# Substitutions in a nanobody against the Cas9 HNH domain

The surface this nanobody covers lies on the HNH domain of the CRISPR-associated endonuclease Cas9 from Campylobacter jejuni. It combines a lysine-rich helical face with a neighbouring loop. Nothing here comes from an assay: a model predicts every structure and every effect on binding.

Target sequence: NHSQRAKIEKEQNENYKAKKDAELECEKLGLKINSKNILKLRLFKEQKEFCAYSGEKIKISDLQDEKMLEIDHIYPYSRSFDDSYMNKVLVFTKQNQEKLNQTPFEAFGNDSAKWQKIEVLAKNLPTKKQKRILDKNYKDKEQKNFKDRNL

Starting nanobody: QLQLVESGGGLVQPGGSLRLSCEASGFTFSLNMQYWYRQAPGKQRELVAFISSGGNAAYADSVKGRFTISRDNAKNTVYLQMNSLRPEDTAIYYCVTELTVGGRSSTYWGKGTPVTVSS

Predicted starting complex, target first:
Amino acid sequence: NHSQRAKIEKEQNENYKAKKDAELECEKLGLKINSKNILKLRLFKEQKEFCAYSGEKIKISDLQDEKMLEIDHIYPYSRSFDDSYMNKVLVFTKQNQEKLNQTPFEAFGNDSAKWQKIEVLAKNLPTKKQKRILDKNYKDKEQKNFKDRNL
Amino acid sequence: QLQLVESGGGLVQPGGSLRLSCEASGFTFSLNMQYWYRQAPGKQRELVAFISSGGNAAYADSVKGRFTISRDNAKNTVYLQMNSLRPEDTAIYYCVTELTVGGRSSTYWGKGTPVTVSS
Repeated sequence: NHSQRAKIEKEQNENYKAKKDAELECEKLGLKINSKNILKLRLFKEQKEFCAYSGEKIKISDLQDEKMLEIDHIYPYSRSFDDSYMNKVLVFTKQNQEKLNQTPFEAFGNDSAKWQKIEVLAKNLPTKKQKRILDKNYKDKEQKNFKDRNL
Repeated sequence: QLQLVESGGGLVQPGGSLRLSCEASGFTFSLNMQYWYRQAPGKQRELVAFISSGGNAAYADSVKGRFTISRDNAKNTVYLQMNSLRPEDTAIYYCVTELTVGGRSSTYWGKGTPVTVSS
């Protein structure tokens, strides 16, 4: 319907602008322009320079060090099969090793202090990412079904 | 020994202001995030604000626009400026830091400073 088409078009335009902005920033910072660095910069700006889970500031030098940061699937890919931008955040590798194949709530929800920090950090993110991060009841998608229409 | 010592709490009327301070020792303050939490009677502890090692601040919705967190690394001190105080801000306010030791992070809490907002 018309409302759904307008929302899709707006989202596409916003993603294009964010991608172009990240390409310009890669050049400014002397980073190789490739899909991984562009994605890191898009997430970095979206997250207001905070790691999505630890809340520490991500420095420009961290972006230049390919071992310092990782792009995490909010719902782990093995469980969600969701490789979309809305399922991705930028995090420090060292601080995220305890999440592994868990959702953020499964990994961090048992520590109220850490969880409340993640709730505050999520407010900087688009609604679709907020919902994924704050989801306390994620249900796995079965491997035999390649589509997300029965869950 | 790691210590976090809060001060600056007290009794204040609605609409008033207070400035909380937390002096830290026993760890490398400048490299660690600092937090303010609060706990009202009968309620769970809630995050008020945090500030990254580089000075980037974030706030709970309930205090955004009224409270400001800041840090002075030379004094190993984190501050919470509380303006336009409301009765619902009444709580014990805790200074908190998160340290990573052996690949695991833990939170360390001060003893707290009470704030009462009452007419």

Residues are numbered sequentially along each chain, without an antibody numbering scheme. All substitutions are in the binder, whose variable loops are CDR1, CDR2 and CDR3. Each mutant is made from, and compared with, the best design so far. Initially that is the starting nanobody, which the model cannot place confidently on the target.

## S52Y+R104K

Predicted affinity for S52Y+R104K is compromised. CDR2 gains an aromatic ring and CDR3 keeps its positive charge, but no reliable contacts explain the decline.

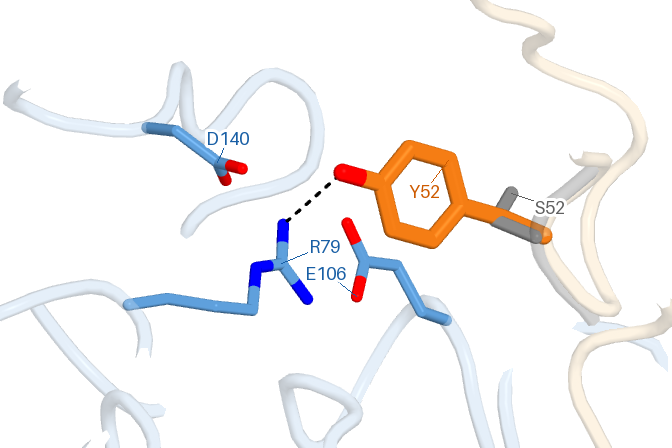
S52Y near target R79, E106 and D140, with the old binder overlaid on the new pose, the old side chain gray, the new orange and target residues blue. The close-ups each come from a single predicted structure, whose polar contacts are dashed; only those that persist from model to model count as bonds in the text.

## N32S+N56G+E98D

The N32S+N56G+E98D variant shows poorer modelled binding. One side chain shrinks in each CDR, and the pose remains too uncertain to interpret.

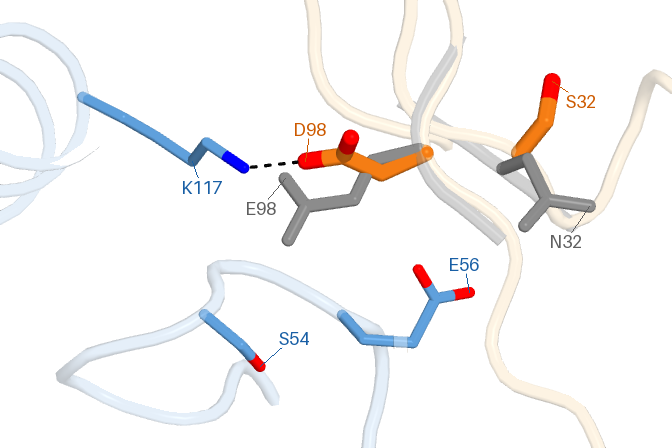
E98D and N32S in overlay, with target S54, E56 and K117.

## S52R

The computed effect of S52R on binding is unfavorable. A long, positive side chain replaces a small polar one in CDR2, though neither has trustworthy contacts.

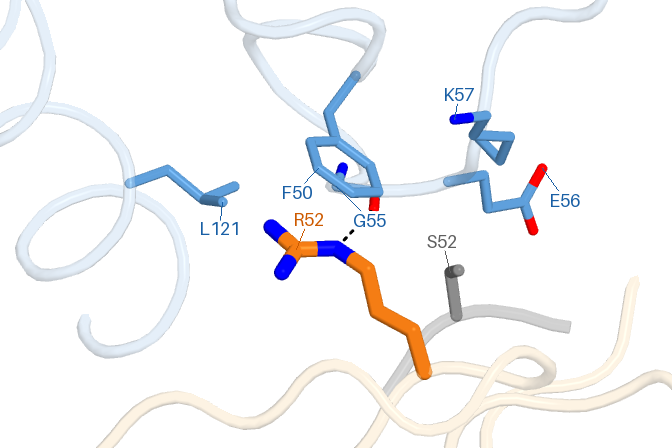
S52R with target F50, G55, E56, K57 and L121.

## M33S+E98D+G103R

For M33S+E98D+G103R, expected affinity is reduced. CDR1 loses a hydrophobic side chain, while CDR3 shortens an acid and gains a positive charge. Placement stays uncertain, leaving the cause open.

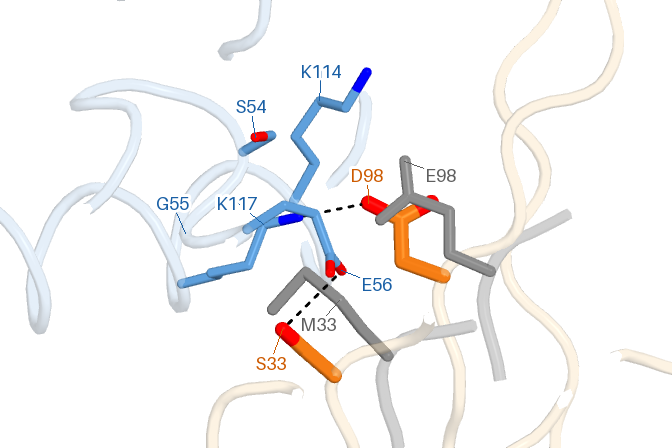
M33S and E98D with target G55, E56, K114 and K117.

## F50L+S53R

The F50L+S53R mutant is predicted to bind less well. CDR2 gives up an aromatic ring and acquires an arginine, again without a dependable pose.

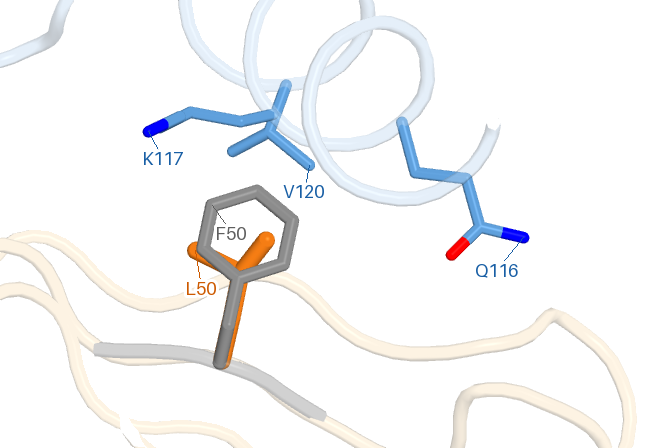
F50L in overlay, with target Q116, K117 and V120.

## F50D+S53N+T107L

F50D+S53N+T107L has an unfavorable effect on modelled binding. CDR2 becomes more polar and CDR3 more hydrophobic, but their contacts are unresolved.

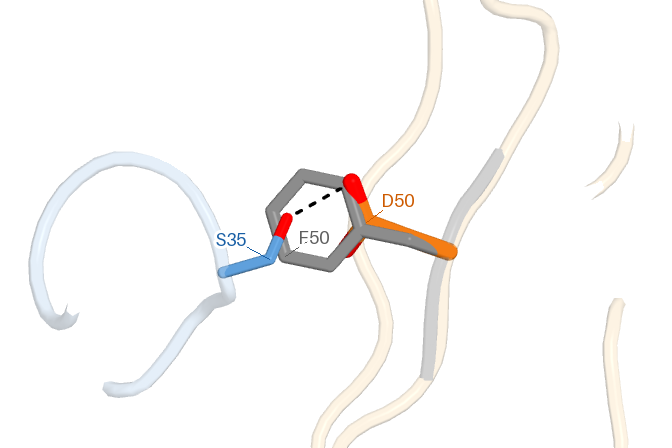
F50D in overlay, with target S35.

## N32Y+F50W

Predicted affinity falls with N32Y+F50W. Extra aromatic bulk in CDR1 and CDR2 does not settle the pose, and the starting nanobody remains the best design so far.

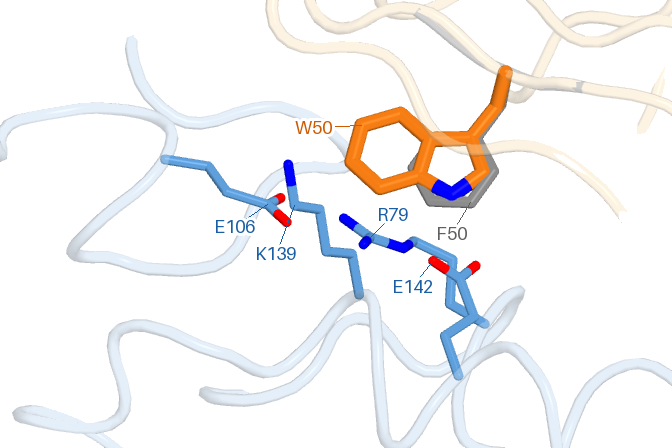
F50W in overlay, with target R79, E106, K139 and E142.

## N56G+R104K+T107F

The N56G+R104K+T107F variant shows far better predicted binding and becomes the best design so far, carrying all three substitutions forward. The binder now has a defined pose. In CDR3, F107 rests against helical target residues A113 and K114, while K104 makes no lasting contact. In CDR2, G56 only grazes target F50 and K57.

A phenyl ring plausibly suits alanine's methyl group and the hydrocarbon stem of lysine. That makes T107F a likely contributor, although this mutant cannot separate the three substitutions.

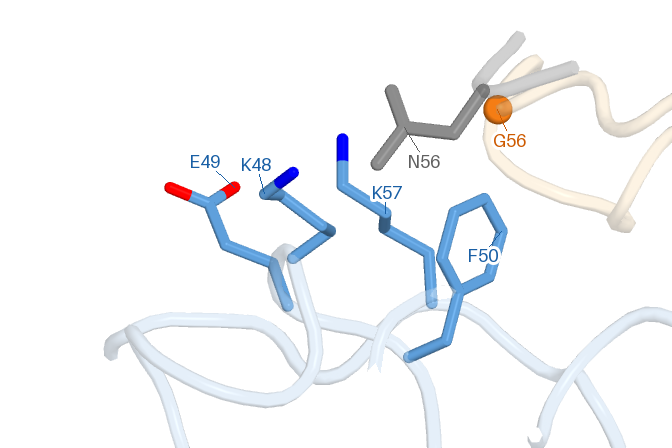
N56G with target K48, E49, F50 and K57.

## M33N+Y35W

The computed effect of M33N+Y35W on binding is strongly unfavorable. Beforehand, CDR1's M33 lies against target G55 and E56, and its Y35 both packs against and hydrogen-bonds to target K117. Afterwards the pose is uncertain. Losing methionine's nonpolar reach or tyrosine's hydroxyl could be responsible.

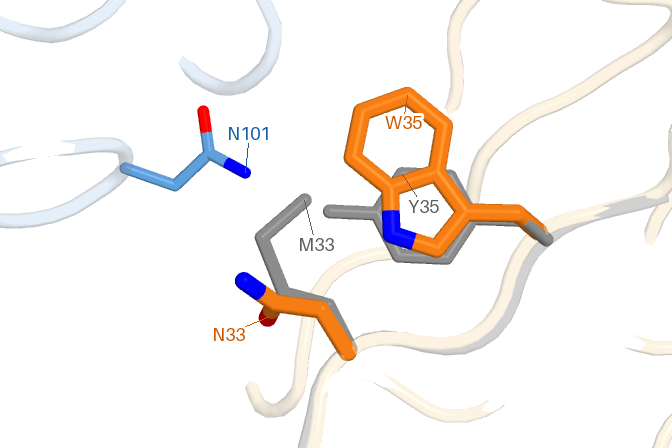
M33N and Y35W in overlay, with target N101.

## F50L+S106W

Expected affinity for F50L+S106W is compromised. Binder F50 spans target G55, K117 and L121, whereas leucine reaches only L121. Binder S106 brushes target K114, but tryptophan finds no steady partner.

Elsewhere, binder S52 and K104 gain packing against target K57 and E98, respectively. However, backbone hydrogen bonds disappear from binder R45 and L47 to target Q116, and from binder S105 to target K114, suggesting a wider loosening along the helix.

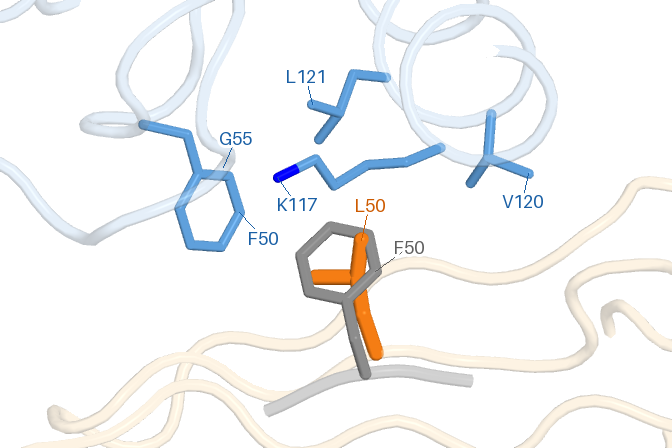
F50L with target F50, G55, K117, V120 and L121.

## M33K+S52H+E98Q

The M33K+S52H+E98Q variant shows much poorer modelled binding and cannot be placed reliably. Neutral glutamine cannot keep the salt bridge from binder E98 to target K117. Binder M33 and S52, which both touch target E56, change too, so the blame may be shared.

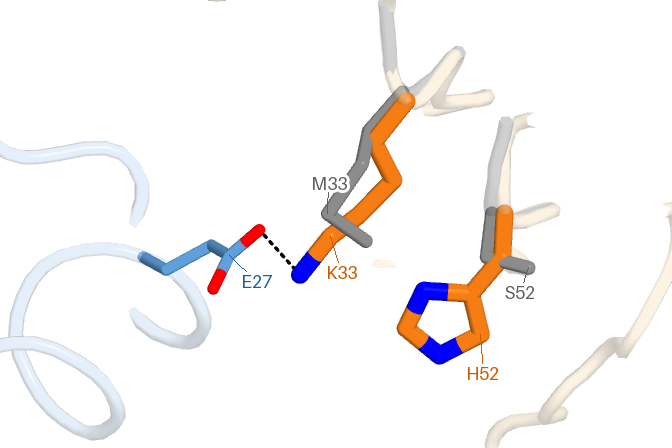
M33K and S52H in overlay, with target E27.

## S52K+F107W

S52K+F107W is strongly unfavorable for predicted binding. Larger side chains replace the serine beside target E56 and the phenylalanine on target A113 and K114, and the pose becomes doubtful. Crowding at either site is possible.

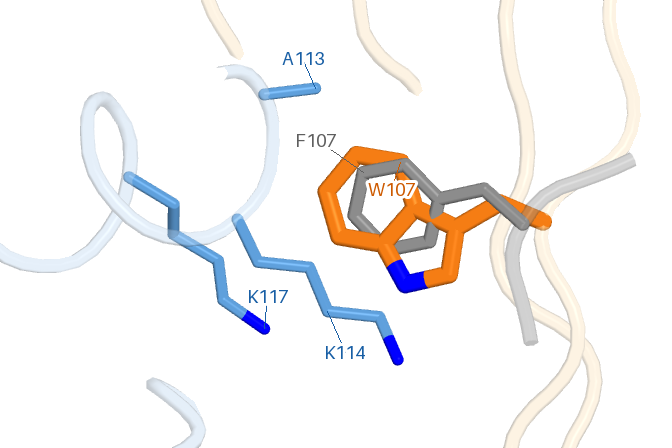
F107W with target A113, K114 and K117.

## S105R+S106R+F107T

Computed affinity drops sharply with S105R+S106R+F107T. All three original CDR3 residues meet target K114, S105 through a backbone hydrogen bond, and no clear pose survives their replacement. Removing the ring or adding positive charge near that lysine could contribute.

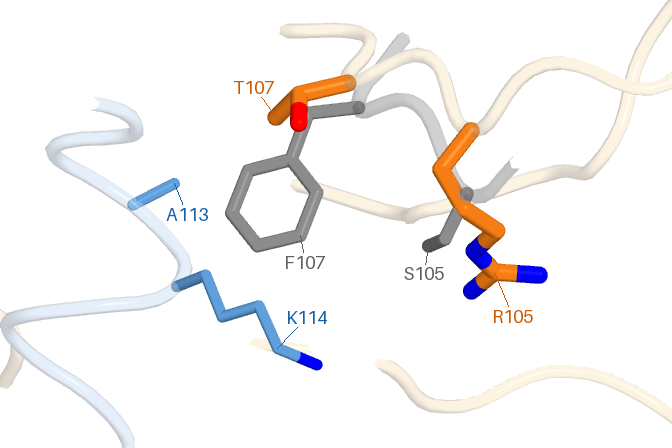
F107T and S105R with target A113 and K114.

## F107Q

The F107Q mutant is predicted to bind far more weakly. Packing against target A113 and K114 gives way to an uncertain pose. This single substitution isolates position 107, suggesting that a flexible polar amide cannot replace the ring's flat, nonpolar surface.

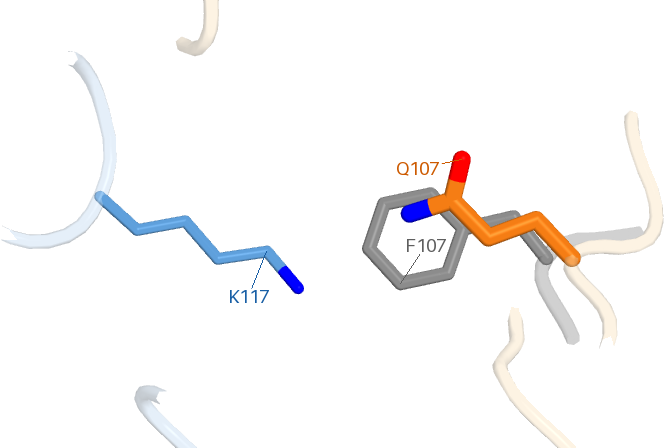
F107Q in overlay, with target K117.

## S53N+A57W+F107Y

The modelled effect of S53N+A57W+F107Y on binding is very unfavorable. Binder S53 originally hydrogen-bonds to target E56 through backbone and side chain, and A57 just reaches target F50. Both grow while the ring at 107 gains a hydroxyl. With the new pose unresolved, tyrosine alone cannot be blamed.

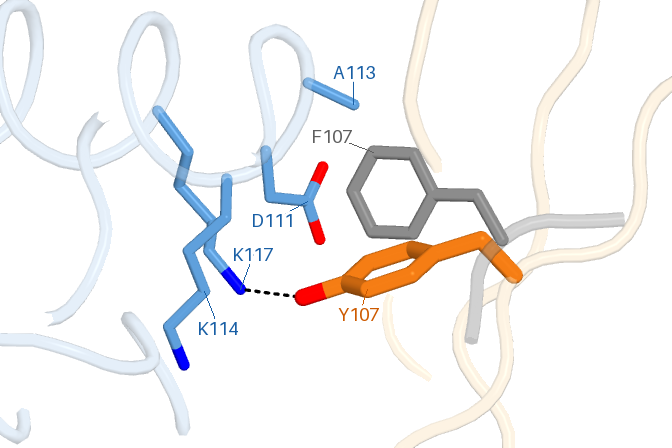
F107Y with target D111, A113, K114 and K117.

## F50T+G56E+F107W

Predicted affinity for F50T+G56E+F107W is severely compromised. Both packing phenylalanines are replaced, a lightly contacting glycine becomes charged, and placement turns unreliable. Disturbed packing along the target helix is one plausible cause.

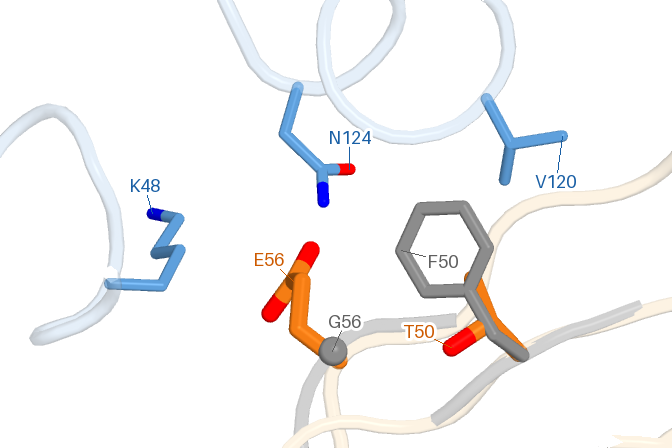
F50T and G56E in overlay, with target K48, V120 and N124.

## A58L+S105G

The A58L+S105G variant shows slightly better computed binding and becomes the best design so far. In CDR2, alanine hardly reaches target V120, whereas leucine packs against target F50 and L121. Binder G105 keeps the backbone hydrogen bond to target K114, and binder S52 gains contact with target K57. Fuller hydrophobic coverage may explain the small gain, but neither substitution is tested alone.

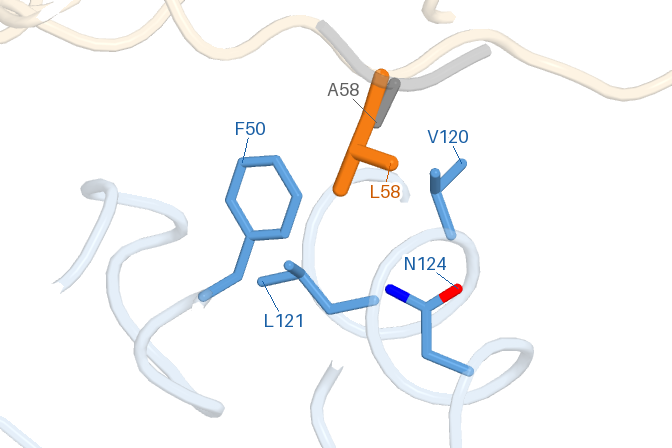
A58L with target F50, V120, L121 and N124.

## G105R

G105R has essentially no effect on predicted binding, so glycine stays. The backbone hydrogen bond to target K114 persists, and binder L58 adds contact with target V120. Serine, glycine and arginine all support that bond, suggesting that the main chain matters most here.

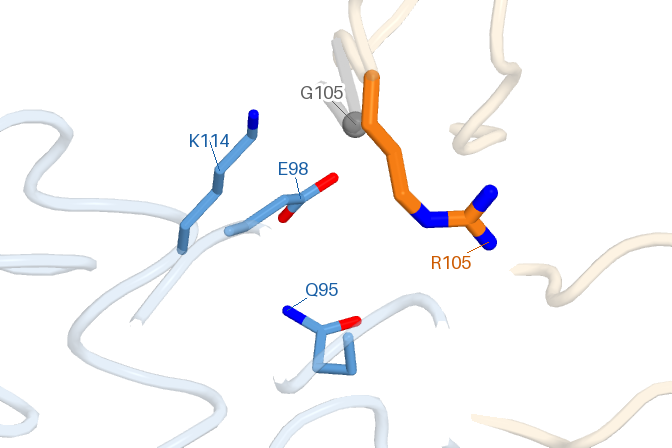
G105R with target Q95, E98 and K114.

## S52N

Predicted affinity for S52N is improved, and the substitution is kept. Asparagine retains serine's packing against target E56 and K57 and adds a hydrogen bond to the backbone of target G55. Binder L58 gains contact with target V120, while binder F50 loses contact with target G55.

The compact amide seems to have the right reach for this loop. That fits the poorer predictions with bulkier arginine, tyrosine, histidine and lysine, although only arginine is tested alone, and in the starting nanobody.

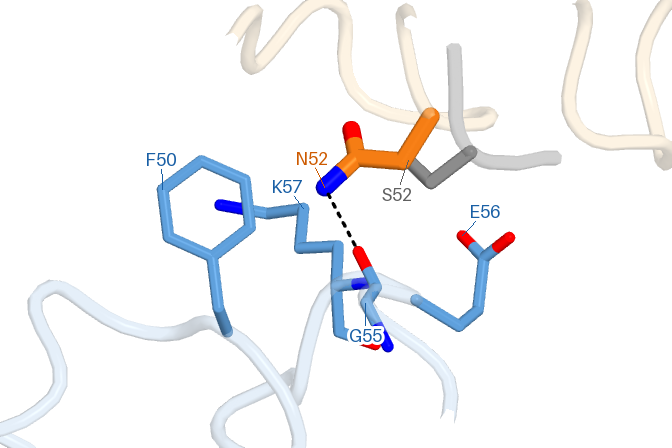
S52N with target F50, G55, E56 and K57.

## The final design: S52N+N56G+A58L+R104K+S105G+T107F

The best design overall has a confidently modelled interface and far better predicted binding than the start.

Final sequence: QLQLVESGGGLVQPGGSLRLSCEASGFTFSLNMQYWYRQAPGKQRELVAFINSGGGALYADSVKGRFTISRDNAKNTVYLQMNSLRPEDTAIYYCVTELTVGGKGSFYWGKGTPVTVSS

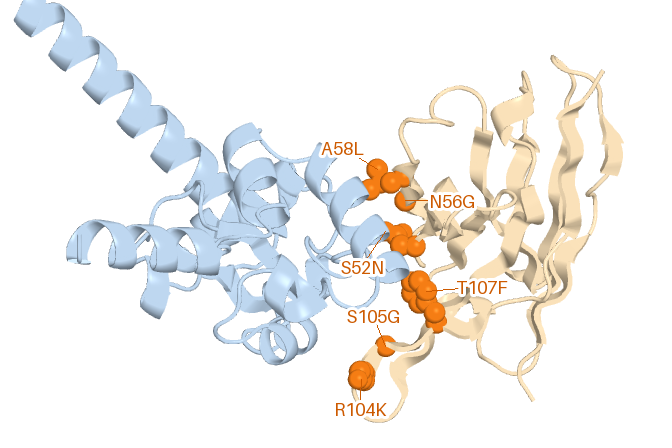
The final complex, with the target pale blue, the binder pale orange and side chains that differ from the start as orange spheres.

## What this target wants from a binder

Along the target helix, the predictions favor nonpolar packing: phenylalanine at binder 107 against target A113 and K114, phenylalanine at binder 50 across target K117, V120 and L121, and leucine at binder 58 reaching target F50, V120, L121 and N124. Target K117 also takes a hydrogen bond from binder Y35 and a salt bridge from binder E98.

At the target loop, they favor compact polar side chains, with binder N52 and S53 hydrogen-bonding to target G55 and E56 while binder M33 packs alongside. The framework participates too: Y37 and W109 meet target A113, R45 and L47 form backbone hydrogen bonds to target Q116, and D61 pairs with target K123. Binder position 105 tolerates varied side chains.

The clearest things to avoid in the binder are glutamine at 107 and arginine at 52. Other replacements of F107, other bulky residues at 52, and changes to M33, Y35, F50, S53 or E98 also fare poorly in the predictions, but only appear in combinations, so their individual costs remain uncertain.